User: The target is a carrier domain-containing protein from Nocardia: MTEHYGLTGTGPHTVDIDDSEAVLSVIEDQLGVGRPRPDLRMTDSIRDDIDLDSLSMMEALTRVEDEYRIELIDNPEIGEVVTVADLVALIQRVYRAAHPGSAGAEENS

The starting nanobody, numbered sequentially along its chain, is: QLQLVESGGGLVQAGGSMRLSCAASRNIFFMTLGWHRQAPGKQRELVAKIPGAATTYADSVKGRFTISRDNTKNTVYLQMNSLKVEDTAVYYCAAYDKADDEEYWGQGTQVTVSS

Folding the sequences together gives this model.
Amino acid sequence: MTEHYGLTGTGPHTVDIDDSEAVLSVIEDQLGVGRPRPDLRMTDSIRDDIDLDSLSMMEALTRVEDEYRIELIDNPEIGEVVTVADLVALIQRVYRAAHPGSAGAEENS
Amino acid sequence: QLQLVESGGGLVQAGGSMRLSCAASRNIFFMTLGWHRQAPGKQRELVAKIPGAATTYADSVKGRFTISRDNTKNTVYLQMNSLKVEDTAVYYCAAYDKADDEEYWGQGTQVTVSS
């Protein structure tokens, strides 16, 4: 029995981390598990404009962590997040740091 | 408004262990949280903080104290092991909310380490 997380896939497992709207859509999907999917704007305040209790927020962020294979909840920068755009940017930064040989390693300039 | 309530303090013998808790009145996911302490006749000092650039510990407690949180309960903890008499102090829970640019403090809980 082999319990490997997320490493048995082939090419279609490439994450489109540079597309901020794709990251926003993932956040919306995870917030919408077991409830109506929210329609977020980048300018929305996490604290004021998203009506979620702390359990639902923790569960959604844990699903985002699983989706991207990253750590968000214990990340030192989580306390700097105010808006949805801040959360998207944090996810992008953390993903690139955790996966330096993936999307960020492609020919860019 | 954010309220912070510490608990778990008391009397413990040197070499013992104790866990402090700090319950928050609202969601703490997006806050910097920490523990400070003030011994009699001394200035308040940072003991441990999360999140920041990295989890931060005072040098005098590294390897002995662990800060953690339970986001489902809006609670932050300080696990204190291998306690020494010099750890005797009032311990305060603190939170910083960047959205408000405000610091919040609990009333403190006394920890007394006897030899």

Reply: Every structure and binding effect described here is a computational prediction, not a measurement.

User: What does p.Thr32Tyr do in the binder's CDR1?

Reply: Thr32 only grazes target Gly79. The mutant is expected to be a weaker binder, so the starting design remains the parent. No reliable binding arrangement emerges, leaving the cause unclear.

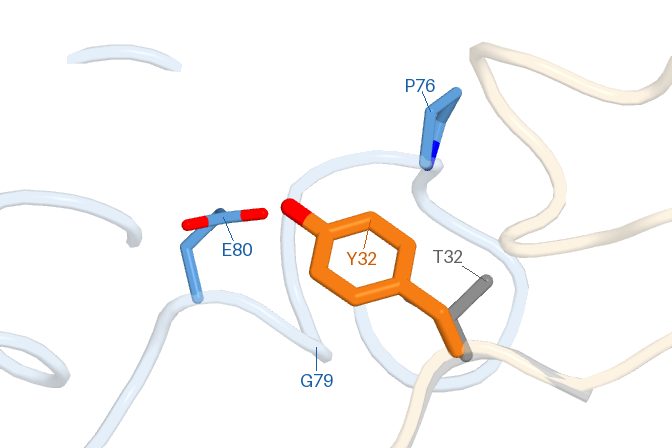
The p.Thr32Tyr mutant is laid onto the parent's pose, with the old side chain gray, the new one orange, and target Pro76, Gly79 and Glu80 blue. The close-ups each come from a single predicted structure, whose polar contacts are dashed; the text follows the consensus of the predictions, so the two can differ.

User: What about p.Phe29Tyr in the same loop?

Reply: Phe29 rests against target Met57, Met58, Leu61 and Ile73. Tyrosine is expected to give a weaker binder and is dropped. Its placement is uncertain, but a hydroxyl plausibly suits this hydrophobic patch poorly.

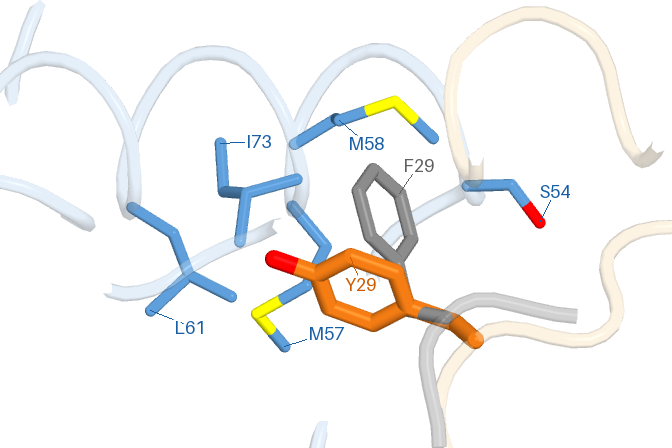
The p.Phe29Tyr mutation appears beside target Met57, Met58, Leu61 and Ile73.

User: And p.Ala54Arg in CDR2?

Reply: Ala54 lightly brushes target Pro76. This mutant is expected to be a weaker binder, and alanine stays. The modelled complex is too uncertain to explain why.

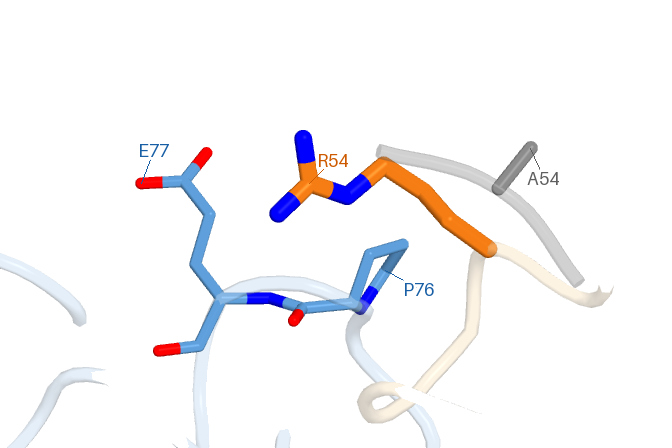
The p.Ala54Arg mutant is overlaid on the parent's pose near target Pro76 and Glu77.

User: How does p.Pro51Leu fare?

Reply: Pro51, in CDR2, skims target Asn75, Pro76, Ile78 and Gly79. The mutant is expected to be a stronger binder and becomes the parent. Leu51 settles against target Pro76, suggesting that its longer nonpolar side chain closes a gap. Target Arg47 also gains contacts with binder Phe30 and Ala99, including a hydrogen bond to the Phe30 backbone, and no longer lies near the similarly charged binder Arg26.

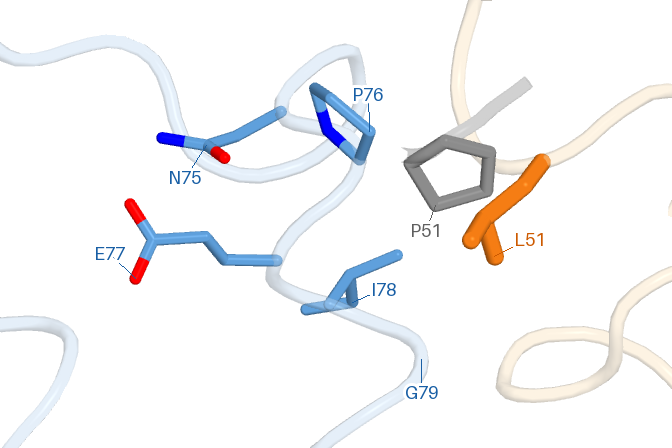
The p.Pro51Leu mutation is shown with target Asn75 through Gly79.

User: What happens with p.Lys98Arg in CDR3?

Reply: Lys98 lies against target Glu80 and Val82, forming a salt bridge with the glutamate. A weaker binder is expected, so lysine stays. The mutant has no dependable pose, but since it keeps the positive charge, side-chain shape may matter too.

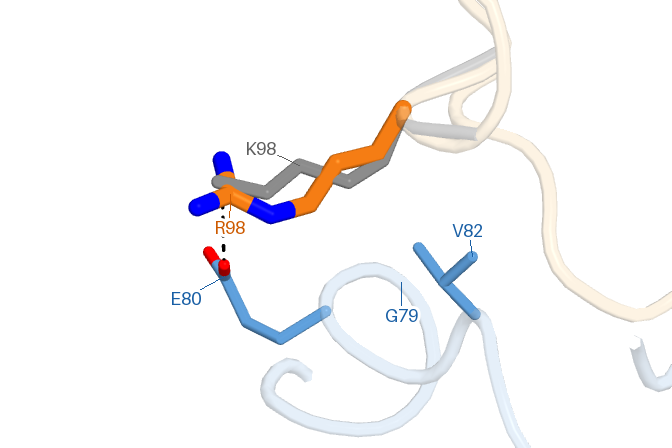
The p.Lys98Arg mutation is drawn with target Gly79, Glu80 and Val82.

User: What does p.Ala54Leu do?

Reply: In this parent, Ala54 rests on target Pro76. The mutant is expected to be a comparable binder and is not kept. Leucine touches the same proline without finding another partner. Elsewhere, binder Phe30 and Ala99 lose their contacts with target Arg47, which again lies near binder Arg26, so those changes seem to matter little.

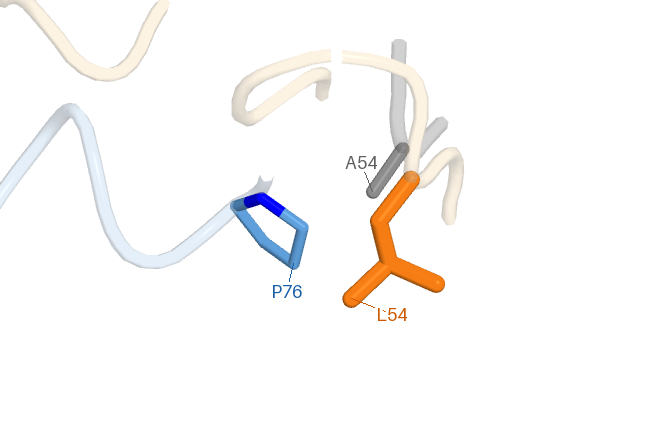
The p.Ala54Leu mutation appears beside target Pro76.

User: How about p.Gly52Phe?

Reply: Gly52, in CDR2, makes glancing contact with target Ile73, Asp74, Asn75 and Ile78. Phenylalanine is expected to make a much weaker binder, and glycine stays. No trustworthy pose results. The ring may lack room, or the loop may need glycine's backbone freedom.

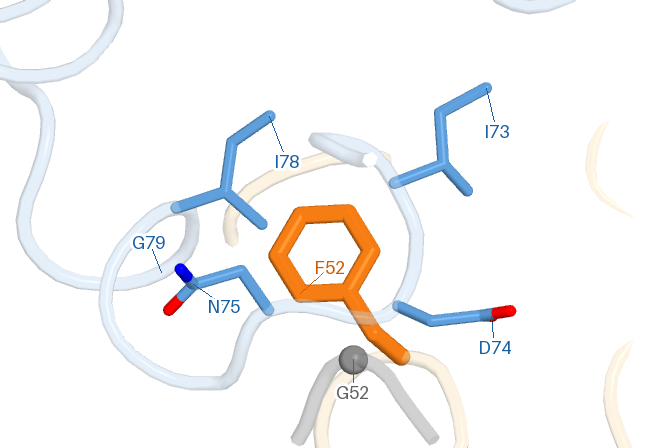
The p.Gly52Phe mutation is shown with target Ile73, Asp74, Asn75 and Ile78.

User: And p.Phe29Leu?

Reply: Phe29 now contacts target Leu61, Ile73 and Ile78. This mutant is expected to be a much stronger binder and becomes the parent, carrying Leu51 along. Leu29 nestles against target Met58, Leu61 and Ile73, where a smaller, branched hydrophobe probably fits better than either aromatic ring. Binder Asp100 also gains a salt bridge to target Arg47, which may contribute. That arginine loses its contacts with binder Phe30 and Ala99 and sits near binder Arg26.

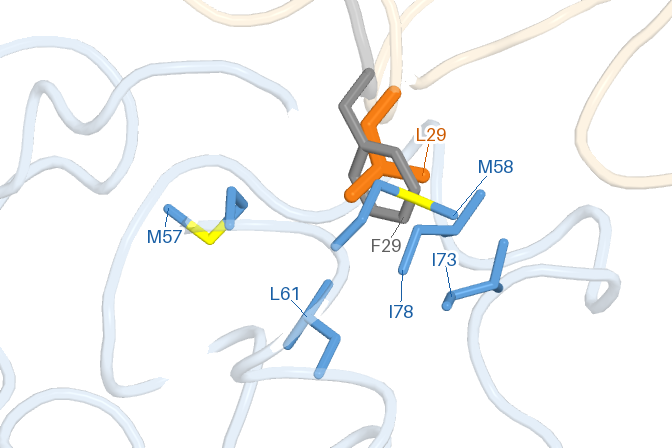
The p.Phe29Leu mutation is drawn among target Met57, Met58, Leu61, Ile73 and Ile78.

User: What comes of p.Asn27Leu?

Reply: Asn27, in CDR1, leans on target Ser54. The mutant is expected to be neither a stronger nor a weaker binder, so asparagine stays. Leucine keeps that contact, which apparently does not depend on the amide.

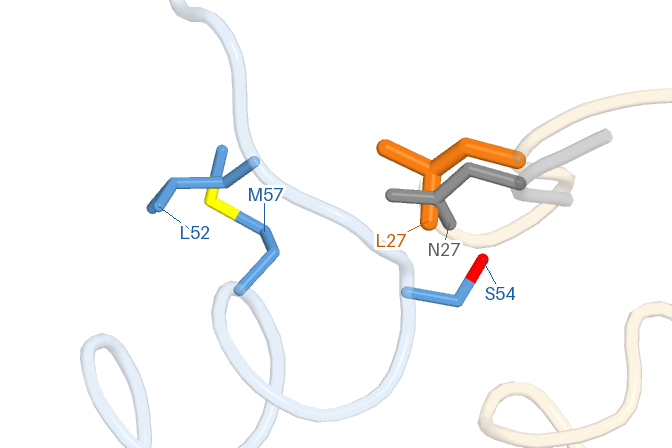
The p.Asn27Leu mutation appears with target Leu52, Ser54 and Met57.

User: What does p.Ala54Arg do on this parent?

Reply: Ala54 sits against target Pro76. This time a similar binder is expected, and the parent is unchanged. Arginine retains the proline contact. Its earlier predicted penalty arises without binder Leu29 and Leu51, suggesting that tolerance here depends on the rest of the interface.

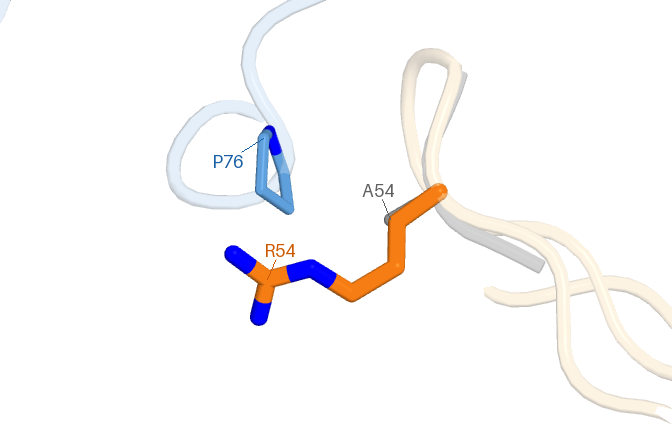
The p.Ala54Arg mutation is shown beside target Pro76.

User: How does p.Lys98Thr fare?

Reply: Lys98 still pairs with target Glu80 and touches target Val82. The mutant is expected to be a much weaker binder and is discarded. Threonine keeps the valine contact and hydrogen-bonds to the backbone of target Gly79, while binder Asp97 gains packing against target Arg47. These gains apparently cannot replace the lost salt bridge. Together with the arginine mutant, this suggests that both lysine's charge and its shape count.

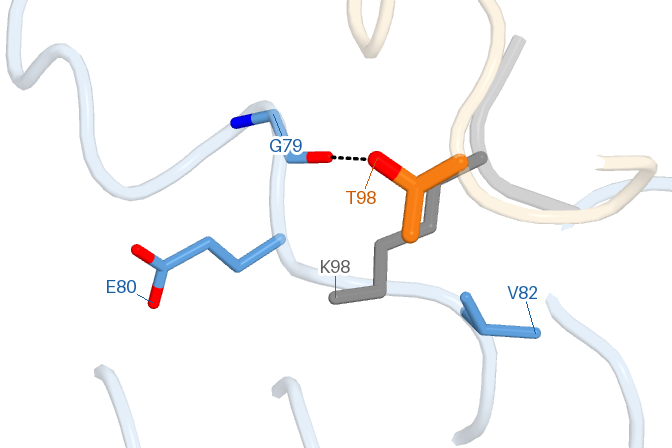
The p.Lys98Thr mutation is drawn with target Gly79, Glu80 and Val82.

User: What about p.Ala54Val?

Reply: Ala54's partner remains target Pro76. Valine is expected to give about as strong a binder and is not adopted. It meets the same proline, so its extra methyl groups seem to add little.

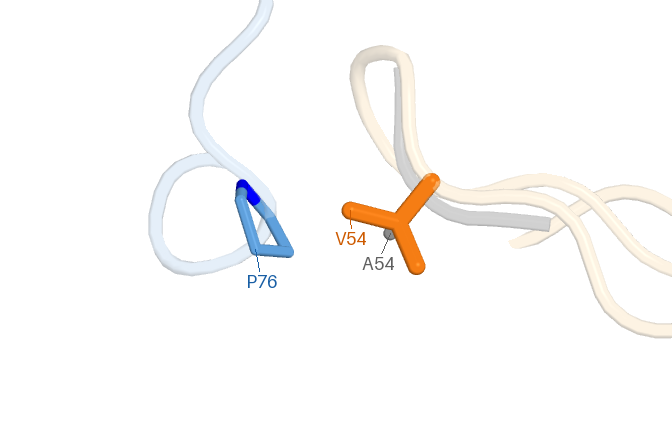
The p.Ala54Val mutation appears next to target Pro76.

User: What happens with p.Asp100Tyr?

Reply: Asp100, in CDR3, forms a salt bridge with target Arg47. A much weaker binder is expected, so aspartate stays. Tyrosine lies against the arginine and hydrogen-bonds to target Asp48, but these neutral contacts probably fail to compensate for the missing charge pair.

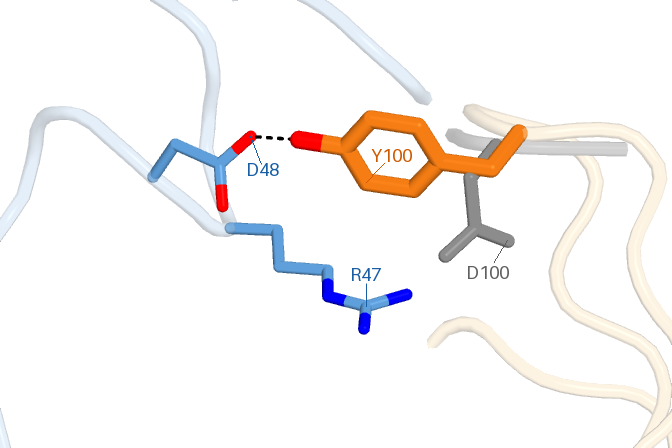
The p.Asp100Tyr mutation is shown with target Arg47 and Asp48.

User: And p.Asp100Glu?

Reply: The parent's Asp100 has that same bridge to target Arg47. This mutant is also expected to be a much weaker binder and is dropped. Glutamate keeps the charge but loses the bridge, ending up near the negative target Asp48. One extra methylene seems to exchange attraction for repulsion.

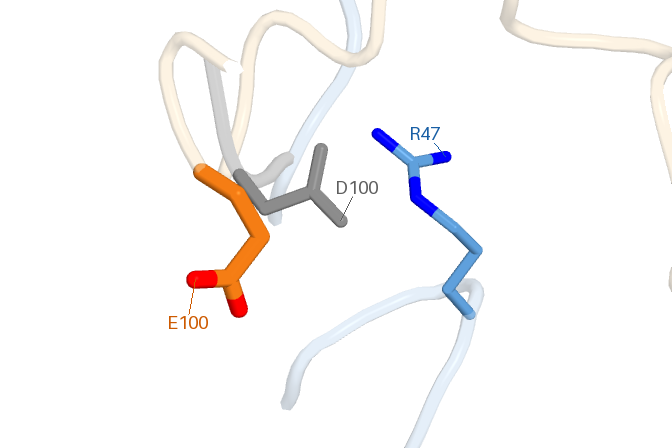
The p.Asp100Glu mutation is drawn beside target Arg47.

User: What does p.Phe30Val do?

Reply: Phe30, in CDR1, presses against target Ile46, Ile78 and Val81. With valine, the nanobody is expected to be a weaker binder, so phenylalanine stays. Of those partners, valine reaches only Ile78 and is probably too small to span the patch. Binder Asn27 also trades its packing against target Ser54 for a hydrogen bond.

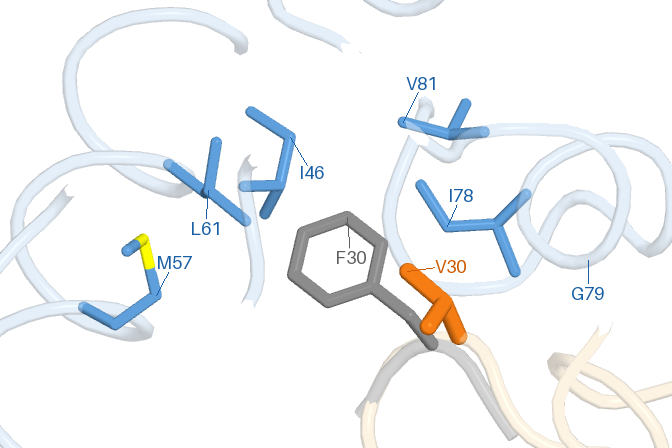
The p.Phe30Val mutation appears among target Ile46, Met57, Leu61, Ile78 and Val81.

User: How about p.Ala54Met?

Reply: Ala54 contacts target Pro76 as before. The mutant is expected to be a roughly equal binder, and the parent stands. Methionine also touches only that proline, which likely explains why its length brings nothing.

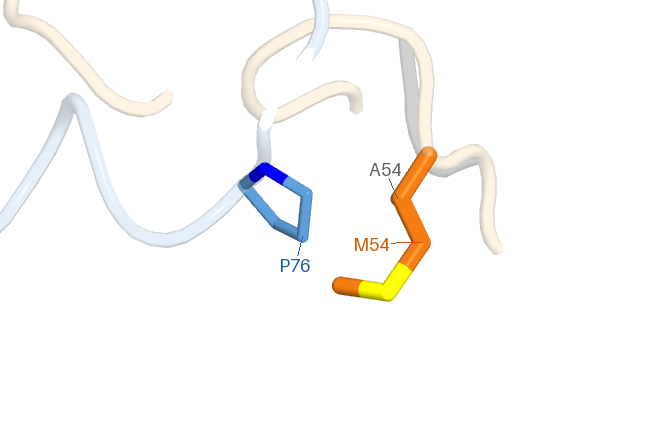
The p.Ala54Met mutation is shown beside target Pro76.

User: Which design comes out best overall?

Reply: The one carrying p.Pro51Leu and p.Phe29Leu is expected to be a much stronger binder than the starting nanobody, and its interface is confidently predicted. Its sequence is: QLQLVESGGGLVQAGGSMRLSCAASRNILFMTLGWHRQAPGKQRELVAKILGAATTYADSVKGRFTISRDNTKNTVYLQMNSLKVEDTAVYYCAAYDKADDEEYWGQGTQVTVSS

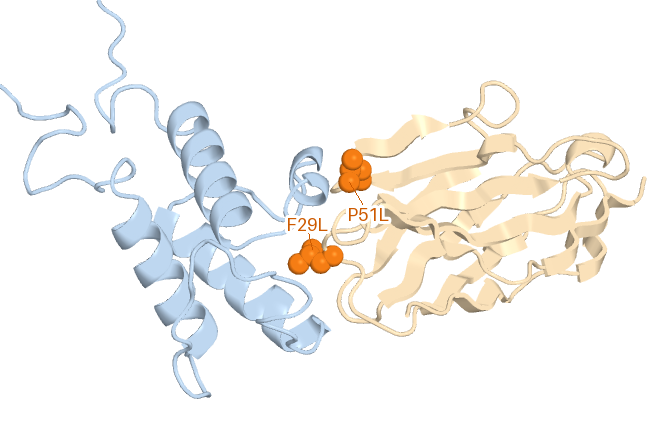
The whole final complex shows the target in pale blue and the binder in pale orange, with the changed side chains, Leu29 and Leu51, as orange spheres.

User: What does this target want from a binder?

Reply: The predictions favor well-fitted hydrophobic contacts supported by precisely placed charges. In CDR1, they prefer leucine at 29 against target Met58, Leu61 and Ile73, and the large phenylalanine at 30 across target Ile46, Ile78 and Val81. In CDR2, they favor leucine at 51 against target Pro76, with glycine at 52. In CDR3, they favor lysine at 98 for target Glu80 and the short, acidic aspartate at 100 for target Arg47.

On the final design, binder position 27 tolerates leucine and position 54 accepts varied side chains, without predicted gain. The predictions argue against aromatic rings at 29, tyrosine at 32, phenylalanine at 52 and shrinking 30 to valine. They also disfavor disturbing the salt bridges at 98 and 100, where even substitutions that preserve the charge are expected to give weaker binders.